The target was a nuclear transport factor 2 family protein.

Target sequence: MNKMKILTIVLLSLLSCKLSAQQQDKELIKQTIEIYFDGWMTGDTSKIGKVMHSTCNLKTIKENEVVVIDRKSYLSRFKLRPKLENSFGRLISINVTGRTASAKCEIEIPERIFTDYFNMMKLNDEWYIVDKISTNILKIK

Starting nanobody, numbered sequentially along the chain: QLQLVESGGGLVQAGGSMRLSCAASRNIFLDTMGWHRQAPGKQRELVAKIIDDRITYADSVKGRFTISRDNTKNTVYLQMNSLKVEDTAVYYCAATDPLTGADYWGQGTQVTVSS

A model of the two together, with the target as the first chain:
Amino acid sequence: MNKMKILTIVLLSLLSCKLSAQQQDKELIKQTIEIYFDGWMTGDTSKIGKVMHSTCNLKTIKENEVVVIDRKSYLSRFKLRPKLENSFGRLISINVTGRTASAKCEIEIPERIFTDYFNMMKLNDEWYIVDKISTNILKIK
Amino acid sequence: QLQLVESGGGLVQAGGSMRLSCAASRNIFLDTMGWHRQAPGKQRELVAKIIDDRITYADSVKGRFTISRDNTKNTVYLQMNSLKVEDTAVYYCAATDPLTGADYWGQGTQVTVSS
Repeated sequence: MNKMKILTIVLLSLLSCKLSAQQQDKELIKQTIEIYFDGWMTGDTSKIGKVMHSTCNLKTIKENEVVVIDRKSYLSRFKLRPKLENSFGRLISINVTGRTASAKCEIEIPERIFTDYFNMMKLNDEWYIVDKISTNILKIK
Repeated sequence: QLQLVESGGGLVQAGGSMRLSCAASRNIFLDTMGWHRQAPGKQRELVAKIIDDRITYADSVKGRFTISRDNTKNTVYLQMNSLKVEDTAVYYCAATDPLTGADYWGQGTQVTVSS
């Protein structure tokens, strides 16, 4: 086997390893986001708090201003409840680079659709939400 | 979590005016705020609601009632003018937290309109 064929095989093997690791991270991120969705739907702050890093803030826009809500204030808004009826969480897209990622998510409830953009980091082999920006729209009737 | 406390109800003569207040336990800048009422033997009905910058009134109160909010005081008001006996009800303050989807209700305040 000549030197060019050996180099080609090595480069293809390295690319294949990168793609497999990236797919594993996307699956782990999906698992983290599913815990977030379940915690949100049931008001379970132990689940939401597990996946929201201590530095995580929520930001949204109201009346052309950025409103910032820290993790503690956000968690204090929840109370345990039966799982919301006719409500769904959807993972729209994930982009991963090394130990950082972004994800676009939706939460749909009967009157509104929320769009969440998460910034995420991998710490000690677990993915955490370290930043959230959010908006919502009323559903047209 | 959010606590809502209504005040300002009582007895008023028909044709009179009354202002209800609803004090919130945290800022309500993001929340949908509204007033509902329940007359004896009737279902609770929407009276007025603020969603973002939109205000909606029940047809039976349009032109007579005005909802407003003062976010610096975490308070929502219902100004009721030209009151009718039919407006007699328990009035409830309500909120929806858009960050969690949770609904909150106050304890209610009685409004009685005498002829």

All structures and outcomes here were computed, so every statement about binding is a prediction rather than a measurement.

## Design 1: D52Y/A102L

The predicted effect of D52Y/A102L was negative relative to the starting nanobody, which remained the reference. In CDR2, Asp52 had only grazed target Lys62, whereas Tyr52 hydrogen bonded to target Asn136. In CDR3, Leu102 packed against target Arg81, which the alanine had scarcely reached. Both positions gained contacts, so the contacts did not explain the loss.

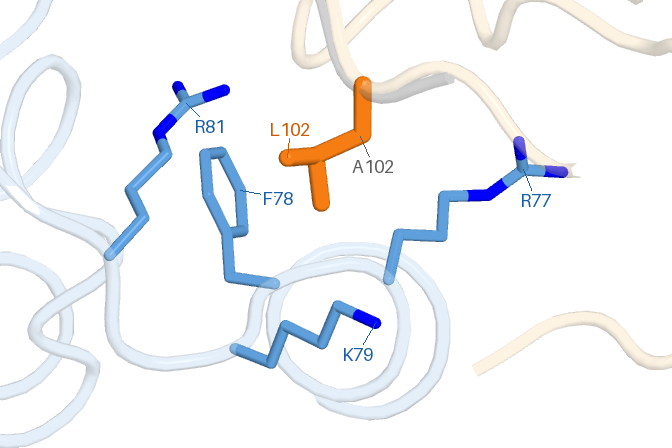
A102L is shown with Arg77, Phe78, Lys79 and Arg81 of the target, with the old side chain gray, the new one orange and the target residues blue. Here and below, any dashes link polar atoms that lie close in one sampled model; only those that persist from model to model count as bonds in the text.

## Design 2: P98L/T100Y/G101Y

The CDR3 mutant P98L/T100Y/G101Y was expected to be a much weaker binder and was dropped. Leu98 made a backbone hydrogen bond to target Asn136, which the proline had only brushed. Thr100 had rested on target Arg77 and Phe78, while Tyr100 left Arg77 and extended to target Trp40 and Gly43. Tyr101 added a ring against target Ile109, Glu111 and Phe114.

Elsewhere, binder Gln1 and Ile51 lost their packing on target Lys79 and Leu138, respectively. Three larger side chains in one loop may have shifted how the nanobody sat, though none could be blamed individually.

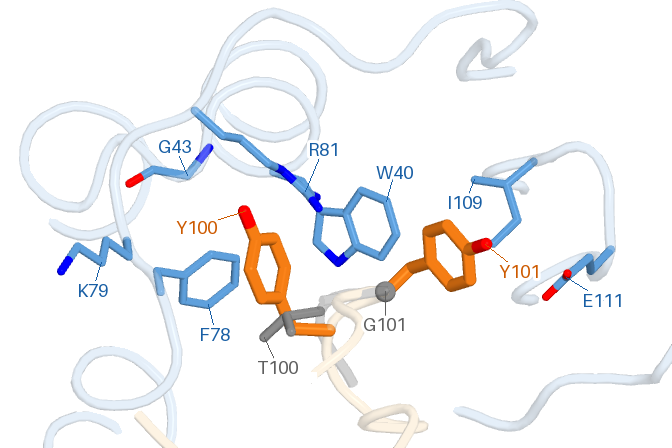
T100Y and G101Y are shown among target residues including Trp40, Gly43, Phe78, Arg81 and Glu111.

## Design 3: D52Y

On its own, D52Y had a negative predicted effect, and Asp52 stayed. The CDR2 tyrosine replaced a marginal contact with target Lys62 by hydrogen bonding to target Asn136, including its backbone. It also removed a negative charge near target Lys62 and Arg112. That charge may have been worth more than the new bonds, which would fit design 1 too.

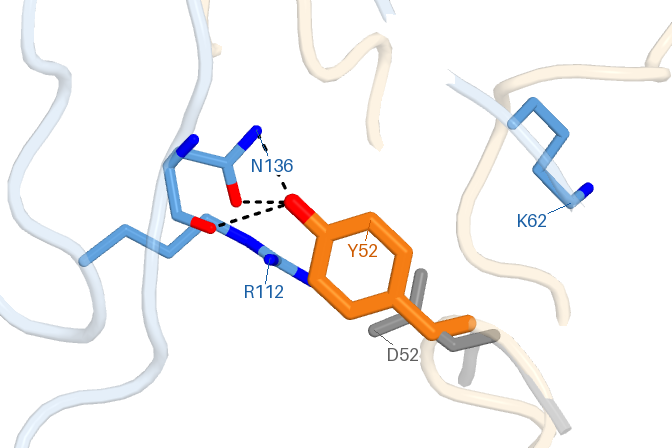
D52Y is shown with target Lys62, Arg112 and Asn136.

## Design 4: D97E/P98M

D97E/P98M was expected to bind more weakly than the reference and was not kept. In CDR3, Glu97 preserved the aspartate's salt bridge to target Arg77 and added packing there. Met98, like the proline, made only glancing contacts around target Phe114 and Asn136.

The backbone of binder Gly101 gained a hydrogen bond to target Arg81, but binder Gln1 and Leu30 stopped packing on target Lys79 and Val67. Accommodating the longer side chains may have disturbed these other parts of the interface.

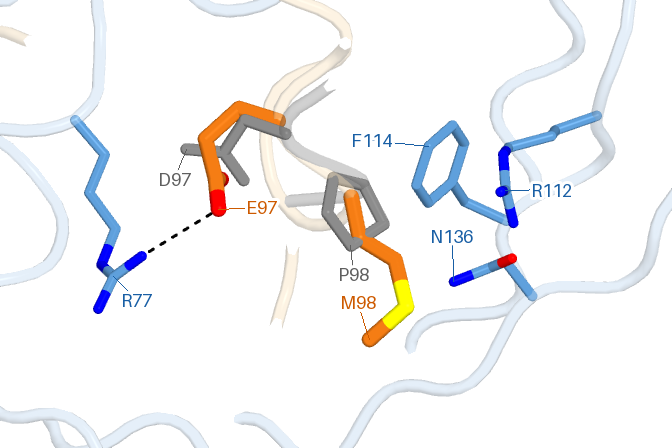
D97E and P98M are shown with target Arg77, Arg112, Phe114 and Asn136.

## Design 5: F29S/T32Y/L99Y

For F29S/T32Y/L99Y, the predicted effect was strongly negative, and the reference stood. The complex could not be modelled reliably, leaving only the old contacts to interpret. In CDR1, Phe29 had covered target Lys62, Glu63 and Val67, and Thr32 had just reached target Arg112. In CDR3, Leu99 had nestled among target Leu58, Ile69, Tyr74 and Arg77.

Serine would give up most of the phenylalanine's surface, and a rigid, polar-tipped tyrosine might fit poorly in the leucine's largely hydrophobic site. Either could have contributed.

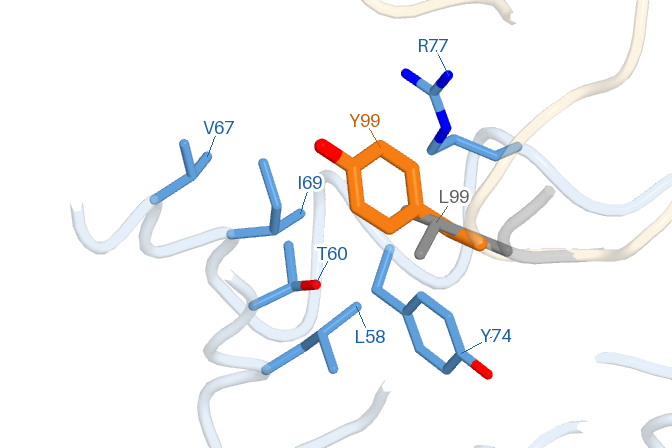
L99Y is shown with target residues including Leu58, Ile69, Tyr74 and Arg77.

## Design 6: G101Q

G101Q left predicted binding about the same, so the reference did not change. Gly101 in CDR3 had made little contact with the target. Glutamine packed against target Trp40, Ile109 and Phe114, and its backbone hydrogen bonded to target Arg81. Binder Thr100 and Asp103 also gained hydrogen bonds, to target Arg77 and Lys79. Lost packing at binder Gln1 and Leu30 may have offset these gains.

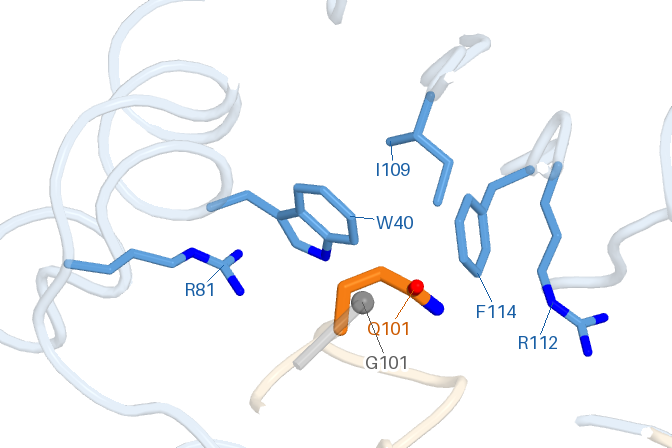
G101Q is shown with target Trp40, Arg81, Ile109 and Phe114.

## Design 7: F29V/D53G

With F29V/D53G, the nanobody was expected to be a weaker binder, and the pair was discarded. Val29 in CDR1 kept the backbone hydrogen bond to target Lys62 but lost the ring's packing on target Lys62, Glu63 and Val67. Position 53 in CDR2 had no lasting target contact before or after. A short, branched valine may have lacked the necessary reach, although an indirect effect of the glycine remained possible.

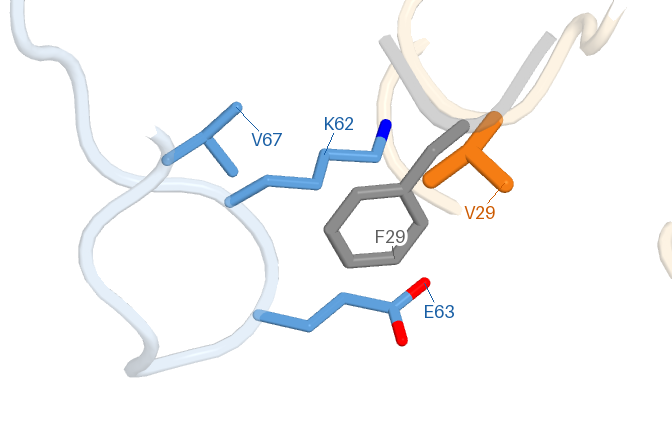
F29V is shown with target Lys62, Glu63 and Val67.

## Design 8: P98W/L99V

The CDR3 pair P98W/L99V had a negative predicted effect and was not carried forward. Trp98 settled against target Thr60, a contact the proline had lacked. Val99 retained the backbone hydrogen bond to target Trp40 and the packing on target Tyr74 and Arg77, but no longer reached target Leu58 or Ile69.

Binder Arg54 gained contact with target Leu138, while binder Gln1 lost its hold on target Ser76 and Lys79. A shallower fit at 99 and added bulk at 98 were both plausible causes.

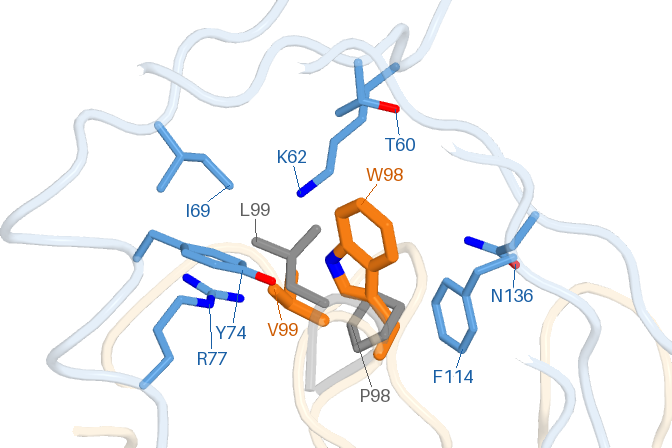
P98W and L99V are shown with target residues including Thr60, Ile69, Tyr74 and Arg77.

## Design 9: G101I

The predicted effect of G101I was neutral, and the reference kept its glycine. Like glutamine, isoleucine filled the space against target Trp40, Ile109 and Phe114 and made the backbone hydrogen bond to target Arg81. This time binder Gln1 and Ile51 lost packing. This CDR3 position seemed to accept polar and nonpolar side chains alike, with no net gain from either alone.

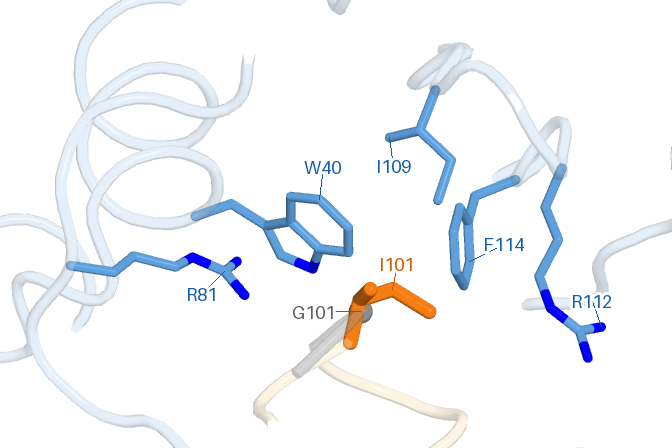
G101I is shown with target Trp40, Arg81, Ile109 and Phe114.

## Design 10: D97E/P98L/T100V

D97E/P98L/T100V was expected to be a far weaker binder and was set aside. No dependable binding arrangement emerged, so the new contacts were unknown. In the reference CDR3, Asp97 had formed a salt bridge with target Arg77, Pro98 had skimmed target Phe114 and Asn136, and Thr100 had lain against target Arg77 and Phe78. Lengthening the acid while swapping threonine's hydroxyl for a methyl may have upset the fit around that arginine, but no mutation was isolated.

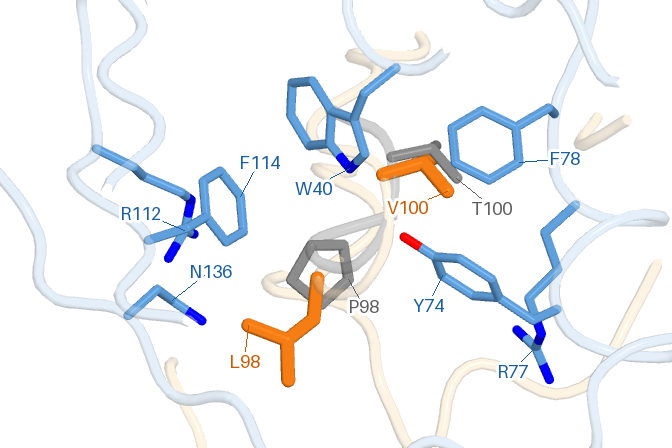
P98L and T100V are shown with target residues including Trp40, Arg77, Phe78 and Phe114.

## Design 11: F29L/T32S

Predicted binding was essentially unchanged by the CDR1 pair F29L/T32S, which was not adopted. Leu29 still leaned on target Lys62, but lacked the phenylalanine's backbone hydrogen bond and its contacts with target Glu63 and Val67. Ser32 hydrogen bonded to target Arg112, which threonine had hardly touched. Either the changes balanced or neither mattered much.

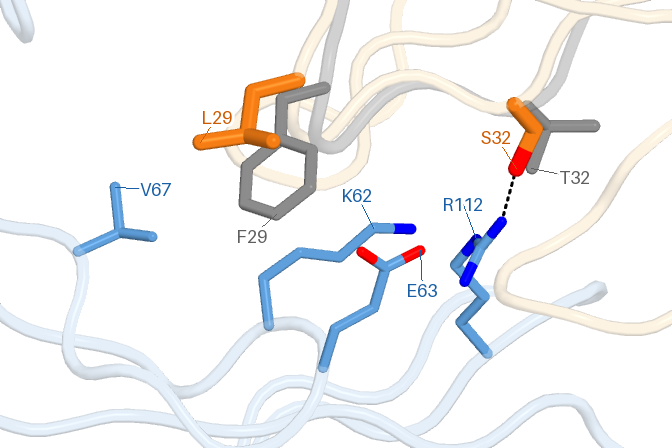
F29L and T32S are shown with target Lys62, Glu63, Val67 and Arg112.

## Design 12: P98V

P98V had a positive predicted effect and became the reference. Where the CDR3 proline had only skirted target Phe114 and Asn136, valine packed against target Arg112. Binder Asp31 gained a salt bridge to target Arg77, binder Thr100 hydrogen bonded to that arginine's backbone, and the backbone of binder Gly101 bonded to target Arg81. Binder Leu30 lost its packing on target Val67.

Proline restricts backbone geometry, so replacing it with a compact hydrophobic residue may have let the loop settle better. Earlier replacements had removed the proline too, but they were larger and came with other mutations.

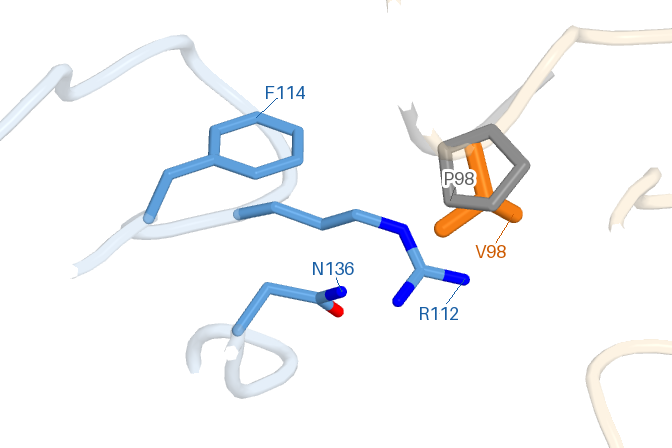
P98V is shown with target Arg112, Phe114 and Asn136.

## Design 13: F29L/D53G/G101Q

Added to the Val98 reference, F29L/D53G/G101Q was expected to give a stronger binder, and all three mutations were carried forward. Gln101 kept the glycine's backbone hydrogen bond to target Arg81 and added packing on target Trp40, Ile109 and Phe114. Leu29 traded the ring's contacts for a faint one with target Lys62, and position 53 stayed out of steady contact.

Binder Thr100 and Ala102 gained packing on target Tyr74 and Lys79, while binder Leu99 lost it on target Ile69 and Arg77. Gln101 made the most visible gain, but it had been neutral alone, so any benefit may have depended on Val98 or the accompanying mutations.

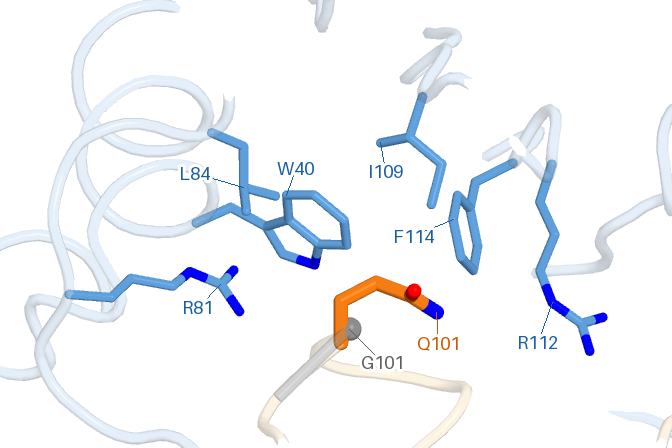
G101Q is shown with target Trp40, Arg81, Leu84, Ile109 and Phe114.

## Design 14: I51V/V98L/Q101L

I51V/V98L/Q101L was expected to bind about as well as the reference, which was retained. In CDR2, the shorter Val51 largely lost the isoleucine's contact with target Leu138. Leu98 still packed on target Arg112, and Leu101 reproduced the glutamine's contacts. Binder Leu99 regained packing on target Ile69, Tyr74 and Arg77. Leucine thus appeared tolerable at 98, suggesting that it was not the sole cause of the large losses in designs 2 and 10.

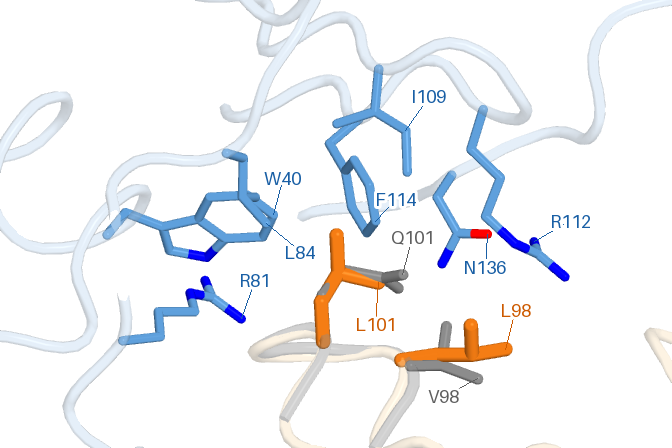
V98L and Q101L are shown with target residues including Trp40, Ile109, Arg112 and Phe114.

## Design 15: T56Y/Y104H

The predicted effect of T56Y/Y104H was positive, making this design the reference. Neither threonine nor tyrosine at CDR2 position 56 held a steady target contact. In CDR3, His104 kept the tyrosine's packing on target Lys79 but lost its hydrogen bond to the backbone of target Arg77.

Gln1 in the binder framework switched from bonding with the backbone of target Ser76 to that of Phe78, and packed on target Lys79 again. The smaller histidine may have made room for this, but the contacts did not clearly explain the gain.

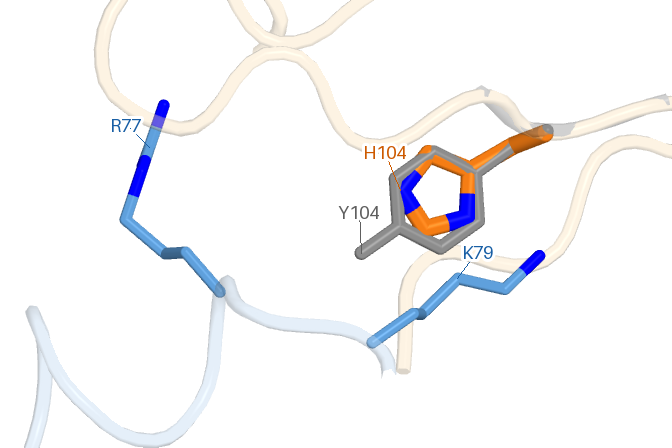
Y104H is shown with target Arg77 and Lys79.

## Design 16: L29D/R54F/T100E

L29D/R54F/T100E had a strongly negative predicted effect and was rejected. The nanobody could not be placed on the target with confidence. Previously, Leu29 had rested on target Lys62, Arg54 in CDR2 had grazed target Leu138, and Thr100 had fitted against target Arg77 and Phe78 while hydrogen bonding to the Arg77 backbone.

Acids might seem suited to such a basic surface. However, burying a carboxylate without a well-placed partner is costly, and these sites may have needed close packing more than charge.

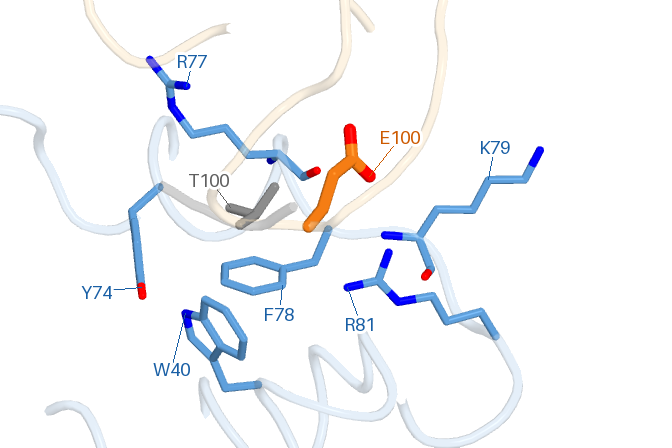
T100E is shown with target residues including Trp40, Arg77, Phe78 and Arg81.

## Design 17: L29F/R54Q

L29F/R54Q made no appreciable difference to predicted binding, and the reference held. Phe29 recovered its backbone hydrogen bond to target Lys62 and extended the leucine's packing to target Glu63 and Val67. Gln54 lost the arginine's slight contact with target Leu138. As in design 11, phenylalanine and leucine looked roughly interchangeable at 29.

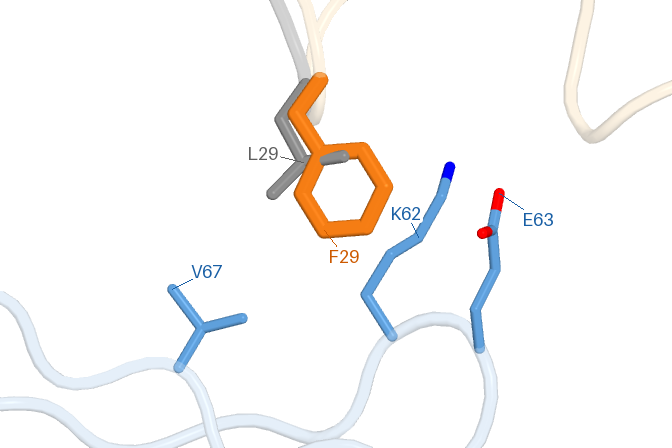
L29F is shown with target Lys62, Glu63 and Val67.

## The resulting nanobody

The best overall was design 15, carrying F29L/D53G/T56Y/P98V/G101Q/Y104H. It was expected to be a much stronger binder than the start, and its interface was modelled with confidence.

Final sequence: QLQLVESGGGLVQAGGSMRLSCAASRNILLDTMGWHRQAPGKQRELVAKIIDGRIYYADSVKGRFTISRDNTKNTVYLQMNSLKVEDTAVYYCAATDVLTQADHWGQGTQVTVSS

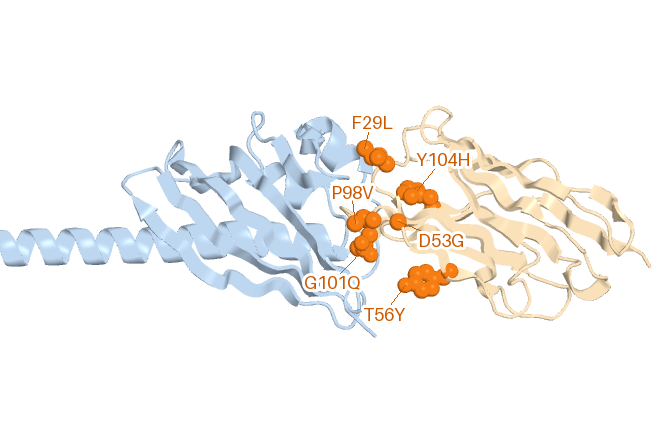
The whole final complex is shown with the target pale blue, the binder pale orange and the side chains that differ from the start as orange spheres.

## What the target wanted

The predictions favored an interface carried by CDR3, with acids placed at specific target arginines. Binder Asp31 and Asp97 paired with target Arg77, and binder Asp52 with target Arg112.

Within CDR3, they favored a modest aliphatic residue at 98, where valine was the only mutation to help in isolation, followed by the original Leu99 and Thr100. Glutamine or leucine at 101 covered target Trp40, Ile109 and Phe114, while binder Ala102, Asp103 and His104 engaged target Lys79. In CDR1, leucine or phenylalanine at 29 suited the surface of target Lys62.

The predictions disfavored tyrosine at 52. They also went against every design that replaced Asp97, Leu99 or Thr100, or put serine, valine or aspartate at 29, although those mutations were only tried in combinations. Thr100 called for particular caution, since each design that changed it was expected to bind far more weakly.